A helix lying beside a β-strand poses a mixed chemical problem. A binder has to cover nonpolar side chains, accommodate the charges scattered among them, and satisfy any backbone groups it takes away from water. Here that surface belongs to a DUF3343 domain-containing protein from Oscillospiraceae, and the binder is a nanobody, numbered sequentially along its chain. All structures and changes in binding come from a model's assessment of each interface, and none is measured.

Target: MWKRTEKCVVAFSTTFAAMAMEAACRAAGLPGRIIPLPRSISAGCGLCWAGPAESREAIEELVIKKHLDVDGIYAMIL

Starting nanobody: QVQLQESGGGLVQAGGSLRLSCAASGSIFSILAMGWYRQAPGKEREFVAGIFSNGSTDYADSVKGRFTISRDNDTVYLQMNSLKPEDTAVYYCAAWVVLRDGYYNLRRYWGQGTQVTVSS

Co-folded model of the target and the binder:
Amino acid sequence: MWKRTEKCVVAFSTTFAAMAMEAACRAAGLPGRIIPLPRSISAGCGLCWAGPAESREAIEELVIKKHLDVDGIYAMIL
Amino acid sequence: QVQLQESGGGLVQAGGSLRLSCAASGSIFSILAMGWYRQAPGKEREFVAGIFSNGSTDYADSVKGRFTISRDNDTVYLQMNSLKPEDTAVYYCAAWVVLRDGYYNLRRYWGQGTQVTVSS
């Protein structure tokens, strides 16, 4: 049986913001990927970034310092 | 719910000073960062200054050396010195807030803005 783990999930206002996030994470060497937005999150576009829970602090810093157009950052089991 | 309330705007002559403040209230667990943005008529909103919970600060190049951001609990201040007519704008407070919602989600909030007018 597949076990789900806690992830750091970033929701975006636009697809452009999602792509900007992916580029920023790749450049910073932060693990994760763009996935379809989980149904439990109500946000502006249907995509989100999902990475390991332990990356949350680095993700928060990246989003805030780079002024990425992000609606929120969530902890969820995926 | 989280609300940000700005104050301290007004009319000032070039070379003068103003101090803006912004208080956050509501269902707040913690605030990771607070800051100021501004928007002049016909222009896009731009970053001015920010302060993180660890005390580190960041400034737009156009205000470095003239503006100082500081924070006391859930209130952020912007000391604006040597003001120029180009600083005229509506100043908006922003905050990245961890909510007291059982899930501790991080959300970004905006204030309604306060007008700063610098006359020559």

On the target, the helix presents Arg56, Glu60, Val63, Ile64 and Lys65, a loop runs from His67 to Val70, and the strand begins at Asp71. The nanobody meets the helix with Leu32 and Ala33 of CDR1, Phe52 of CDR2 and Trp96 of CDR3, while CDR3 residues 105 to 108 follow the strand and loop. Each design is compared with the baseline, the best sequence so far, which at first is the starting one.

With Tyr104Phe/Arg108Gln, predicted binding is weaker. In the baseline, the backbone of the binder's Tyr104 hydrogen-bonds to the target's Arg56, and Arg108 forms a salt bridge with the target's Asp69. Phenylalanine keeps the same backbone, whereas glutamine gives up the charge, so suspicion falls on position 108. The model cannot place this variant reliably, however, and the two edits are not separated.

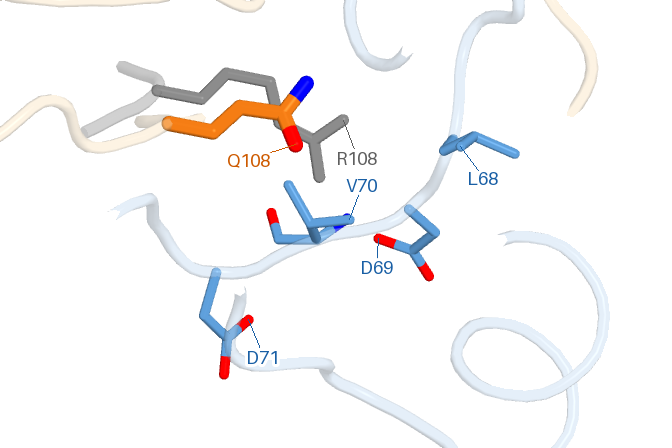
Arg108Gln beside target residues Leu68 to Asp71, with the old side chain gray, the new one orange and the target's residues blue. Here and below, any dashes link polar atoms that lie close in one sampled model; the text follows the consensus of the predictions, so the two can differ.

Phe52Tyr/Arg107Asp is predicted to impair binding severely. The binder's Phe52 lies against Ile64 and Lys65 of the target helix, while Arg107 rests on the target's Tyr74 and hydrogen-bonds to the backbone of Asp71. An aspartate at 107 would offer little surface to the ring and bring negative charge toward an acidic stretch. That is only an inference, since no dependable pose emerges and the added hydroxyl at 52 may also matter.

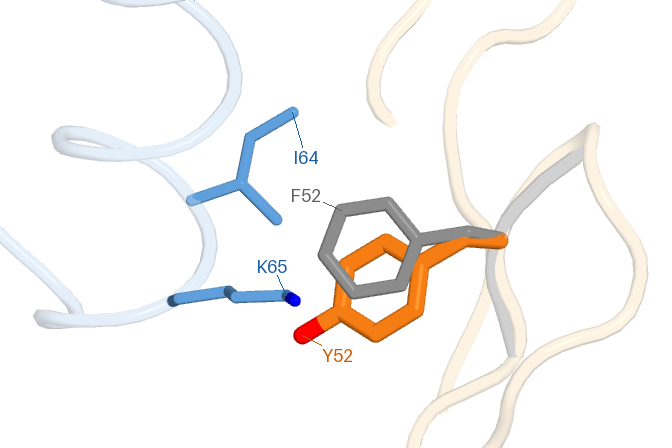
Phe52Tyr near the target's Ile64 and Lys65, with the variant overlaid on the baseline pose.

Tyr103Arg/Arg107Met outperforms the baseline in silico by a wide margin. Tyr103 has no consistent partner, and the arginine replacing it just reaches the target's Ala75. Met107 gives up the hydrogen bond to Asp71 but lies across Gly72 and Tyr74, and elsewhere the binder's Leu32 loses contact with Glu60. A flexible, nonpolar chain plausibly suits the flat surface of a glycine beside an aromatic ring, though either edit could supply the gain. Both enter the baseline.

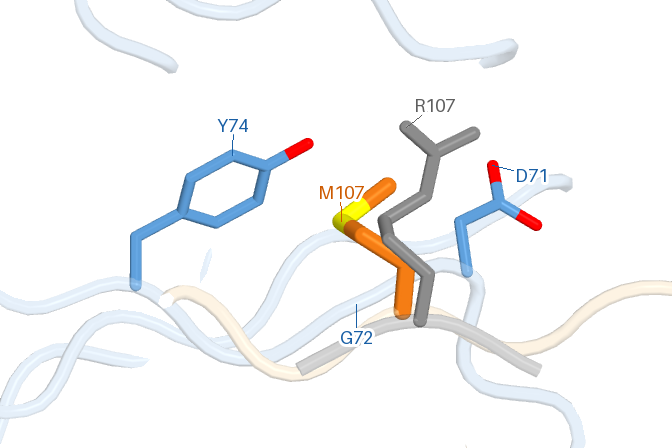
Arg107Met with the target's Asp71, Gly72 and Tyr74.

Predicted affinity decreases sharply with Asn105Gln/Arg108Phe. In the current baseline, Asn105 touches the target's Tyr74 and hydrogen-bonds to the backbone of Ala75; the longer glutamine retains only the Tyr74 contact. Arg108 has its salt bridge to Asp69, a hydrogen bond to the Val70 backbone and a backbone pairing with Asp71, whereas phenylalanine merely grazes Val70 and Asp71. The binder's Tyr104 gains contacts with Arg56 and Glu60, but these apparently cannot replace the polar bonds lost along the strand and loop.

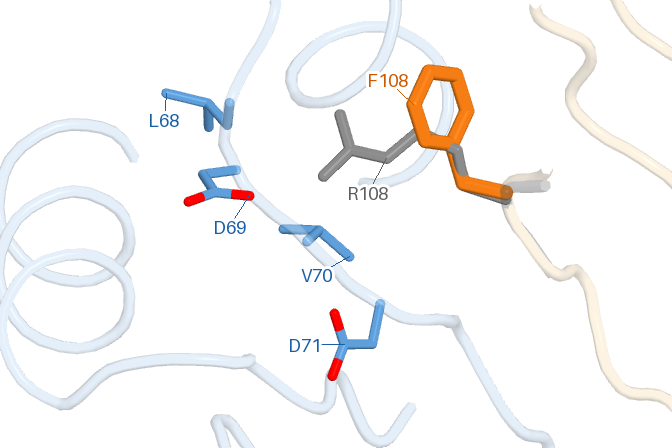
Arg108Phe next to the target's Leu68, Asp69, Val70 and Asp71.

The single edit Val98Arg makes predicted binding stronger. Valine at this CDR3 position makes no lasting contact, but arginine is long enough to form a salt bridge with Glu60 on the target helix. It also comes close to the target's Arg56, a like charge. The attraction seems to outweigh the repulsion, and Arg98 joins the baseline.

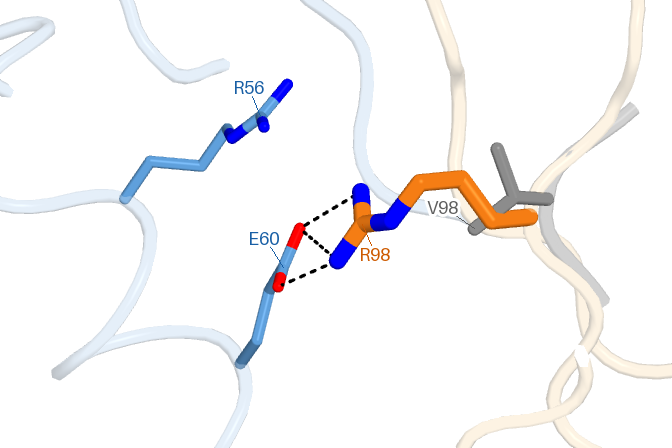
Val98Arg with the target's Arg56 and Glu60.

For Leu106Phe, predicted affinity is much lower. The binder's Leu106 sits between helix and strand, touching Glu60 and Ile73 and pairing its backbone with that of Ile73. Phenylalanine keeps the backbone bond, but its ring lies against Arg56 and Glu60 and leaves the Ile73 side chain. The binder's Trp96 also loses Val63 and Val70, and Leu32 loses Ile64, although Ala33 gains it. The ring probably fits this space poorly and disturbs the packing around it.

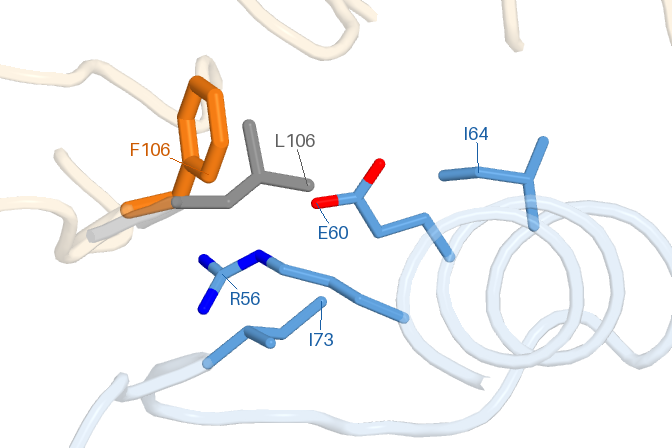
Leu106Phe among the target's Arg56, Glu60, Ile64 and Ile73.

Leu32Met leaves predicted binding essentially unchanged. Leucine at this CDR1 position touches the target's Ile64, and methionine keeps that contact while extending to Glu60. Both are nonpolar and similar in size, and the extra reach brings no evident benefit. The baseline keeps leucine.

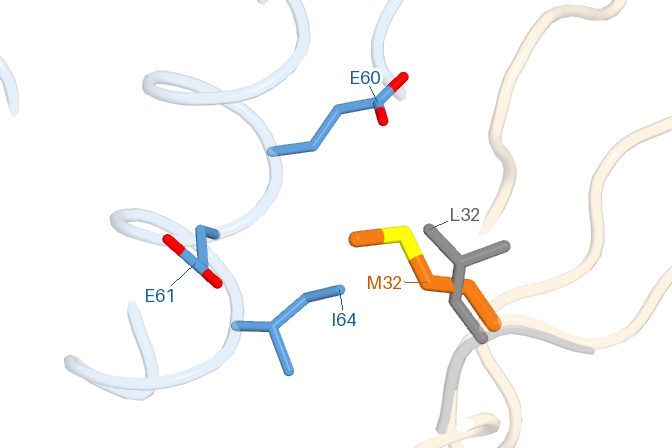
Leu32Met beside the target's Glu60, Glu61 and Ile64.

Leu32Tyr/Met107Thr underperforms badly in silico. Tyr32 still meets the target's Ile64, as leucine does. The clearer change is at 107, where methionine covers Gly72 and Tyr74 but threonine only brushes these residues and Asp71. A short, partly polar side chain may leave that surface poorly covered, although a cost from the bulkier tyrosine cannot be excluded.

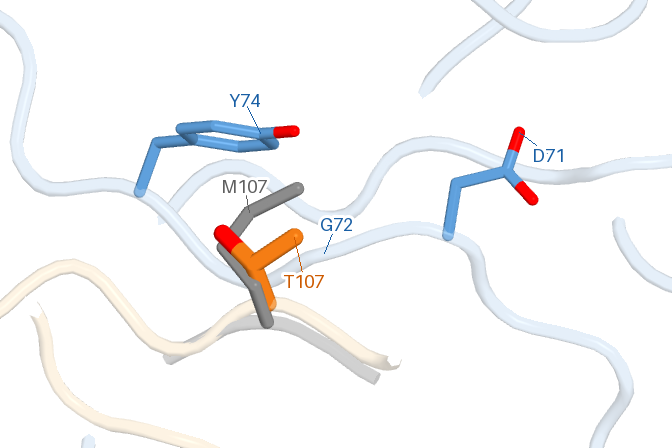
Met107Thr opposite the target's Asp71, Gly72 and Tyr74.

Arg103Phe/Met107Arg lowers predicted affinity. In this baseline, Arg103 hydrogen-bonds to the backbone of the target's Ala75. Phenylalanine replaces that bond with a nonpolar contact and bonds to Arg56 through its own backbone, while Arg107 keeps Tyr74 but lets go of Gly72. The pair roughly restores the starting chemistry, an aromatic at 103 and arginine at 107. The result supports the earlier gain without showing which position is responsible.

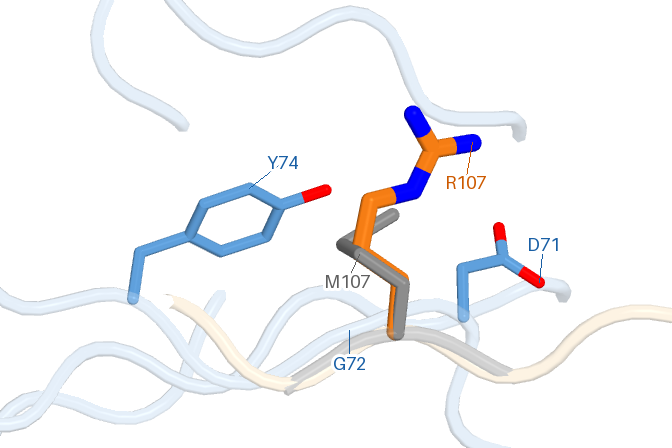
Met107Arg alongside the target's Asp71, Gly72 and Tyr74.

With Arg108His, predicted affinity stays about level. Arginine here forms salt bridges with the target's Asp69 and Asp71 and hydrogen-bonds to the Val70 backbone. Histidine loses all of these and preserves only the backbone pairing with Asp71. Exposed salt bridges often contribute little, because water solvates the separated charges well. The pairing, which the phenylalanine variant lacks, may therefore matter more than the charge. Arg108 stays in the baseline.

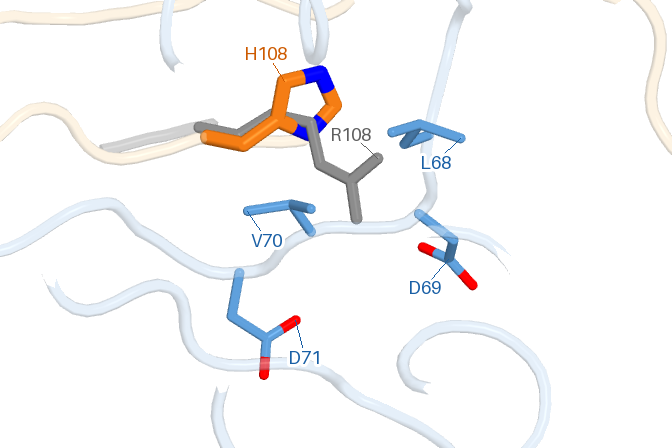
Arg108His near target residues Leu68 to Asp71.

Phe52Asp/Met107Leu is predicted to improve binding. Phe52 lies against the target's Ile64 and Lys65, but aspartate has no stable contact there. Leu107 holds on to Tyr74 and gives up methionine's contact with Gly72. Since both edits remove contacts, the contacts do not explain the gain. The pair becomes part of the baseline.

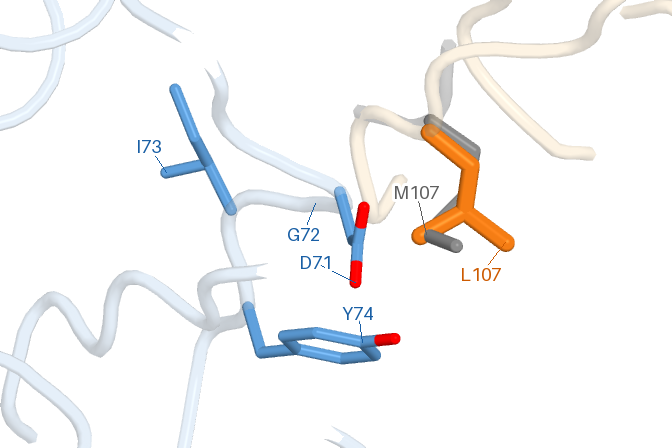
Met107Leu with the target's Asp71, Gly72, Ile73 and Tyr74.

Predicted binding is far weaker with Leu32Trp/Leu106Lys. The model finds no convincing arrangement for this variant, so we can reason only from what is replaced: Leu32 against the target's Ile64, and Leu106 against Glu60 and Ile73. Lysine would put a charge beside the nonpolar Ile73, and tryptophan might crowd the helix. Either could account for the loss.

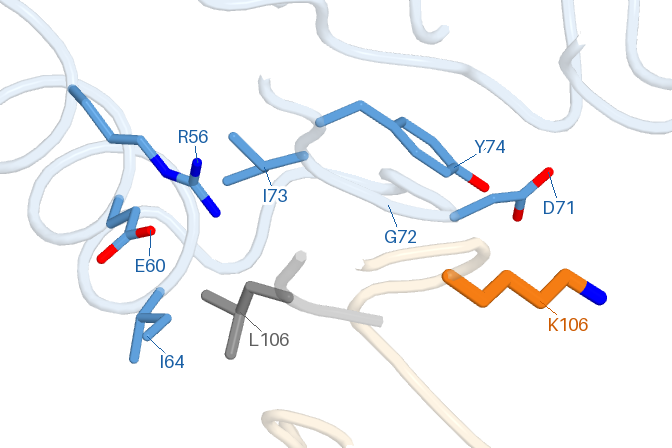
Leu106Lys overlaid on the baseline pose, with the target's Arg56, Glu60, Ile64 and Asp71 to Tyr74.

Asp52Phe, a reversion, produces a large decrease in predicted affinity. The ring regains its contacts with the target's Ile64 and Lys65, which aspartate lacks. Because Leu107 remains, this design isolates position 52 and points to aspartate as the source of the previous gain. A negative charge in the vicinity of Lys65 may help, or the ring may constrain the fit elsewhere, but the contacts establish neither. Touching more of the target does not guarantee stronger predicted binding.

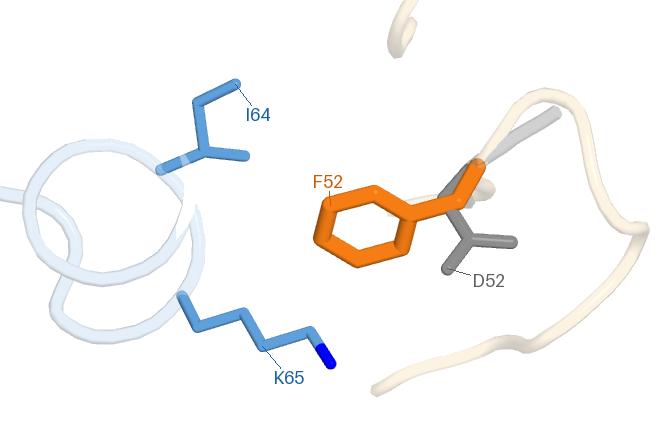
Asp52Phe beside the target's Ile64 and Lys65.

Ala33Asn is predicted to impair binding greatly. Alanine and asparagine both make only glancing contact with the target's Ile64, yet the whole nanobody shifts. Over in CDR3, Arg108 loses its salt bridge to Asp69 and its hydrogen bond to the Val70 backbone. Since histidine does without those bonds, the displacement itself is the likelier problem. Position 33 seems to have little room for a larger, polar group.

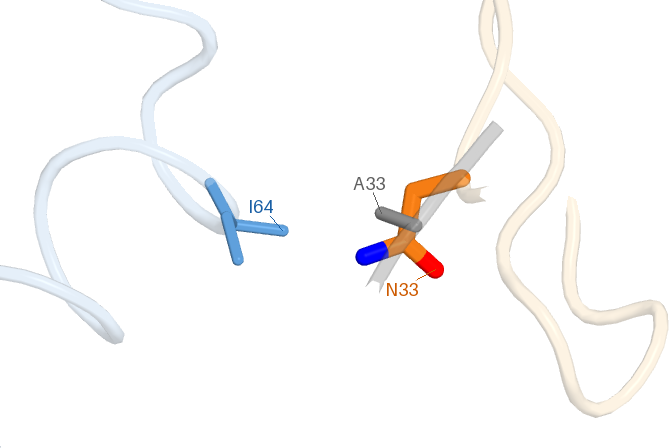
Ala33Asn next to the target's Ile64.

Leu107Phe/Arg108Glu falls far below the baseline in silico. Leu107 lies on the target's Tyr74, and Arg108 bonds to Asp69, Val70 and Asp71, but the variant cannot be positioned with any certainty. Glutamate would face the target's aspartates, and repulsion could cost much more than simply removing a positive charge. The larger ring at 107 may contribute as well.

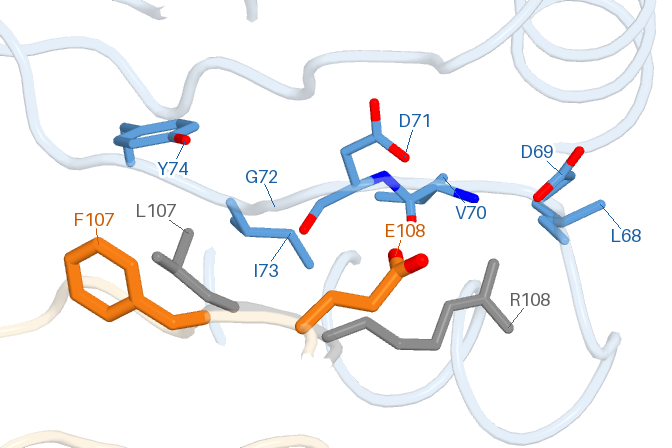
Leu107Phe/Arg108Glu overlaid on the baseline pose, with target residues Leu68 to Tyr74.

Tyr104Phe/Leu107Ile makes no appreciable difference to predicted binding. Phe104 keeps the backbone hydrogen bond to the target's Arg56, isoleucine takes over leucine's contact with Tyr74, and Arg108 adds a salt bridge to Asp71. The tyrosine hydroxyl thus appears dispensable. This strengthens the suspicion that glutamine at 108 causes the loss in the first design, although the surrounding sequence differs. The baseline is retained.

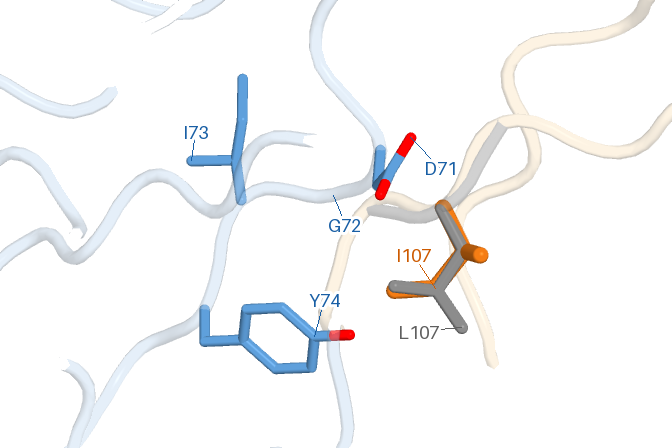
Leu107Ile opposite the target's Asp71, Gly72, Ile73 and Tyr74.

The best design overall carries Phe52Asp/Val98Arg/Tyr103Arg/Arg107Leu. Its predicted binding is much stronger than that of the starting nanobody, and its interface is modelled with confidence.

Final nanobody: QVQLQESGGGLVQAGGSLRLSCAASGSIFSILAMGWYRQAPGKEREFVAGIDSNGSTDYADSVKGRFTISRDNDTVYLQMNSLKPEDTAVYYCAAWVRLRDGRYNLLRYWGQGTQVTVSS

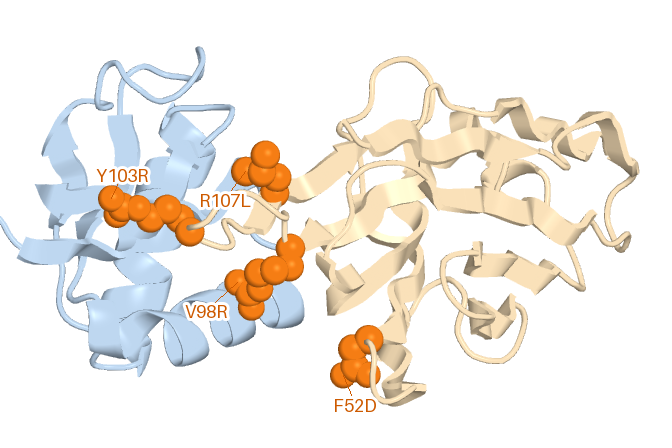
The final complex, with the target pale blue, the binder pale orange and the side chains that differ from the start as orange spheres.

For this target, the predictions favor a CDR3 that runs along the strand, pairing its backbone at 106 and 108 with the target's Ile73 and Asp71. Position 106 suits leucine, and designs with an aromatic ring or a charge there fare poorly. Position 107 suits a medium-sized nonpolar chain against Tyr74, whether methionine, leucine or isoleucine. Position 108 accepts arginine or histidine, while glutamine, phenylalanine and glutamate appear only in losing pairs. Asn105 and Arg103, both reaching Ala75, are worth keeping, though neither is tested alone.

On the helix and loop, the predictions favor arginine at 98 to meet Glu60, a small residue at 33, leucine or methionine at 32, and aspartate over phenylalanine at 52. The unedited Trp96 covers the target's Val63, Ile64 and Val70, while the binder's Phe47 and Asp58 engage His67. The main things to avoid appear to be extra bulk at 33 and 106, and negative charge facing the target's Asp69 and Asp71.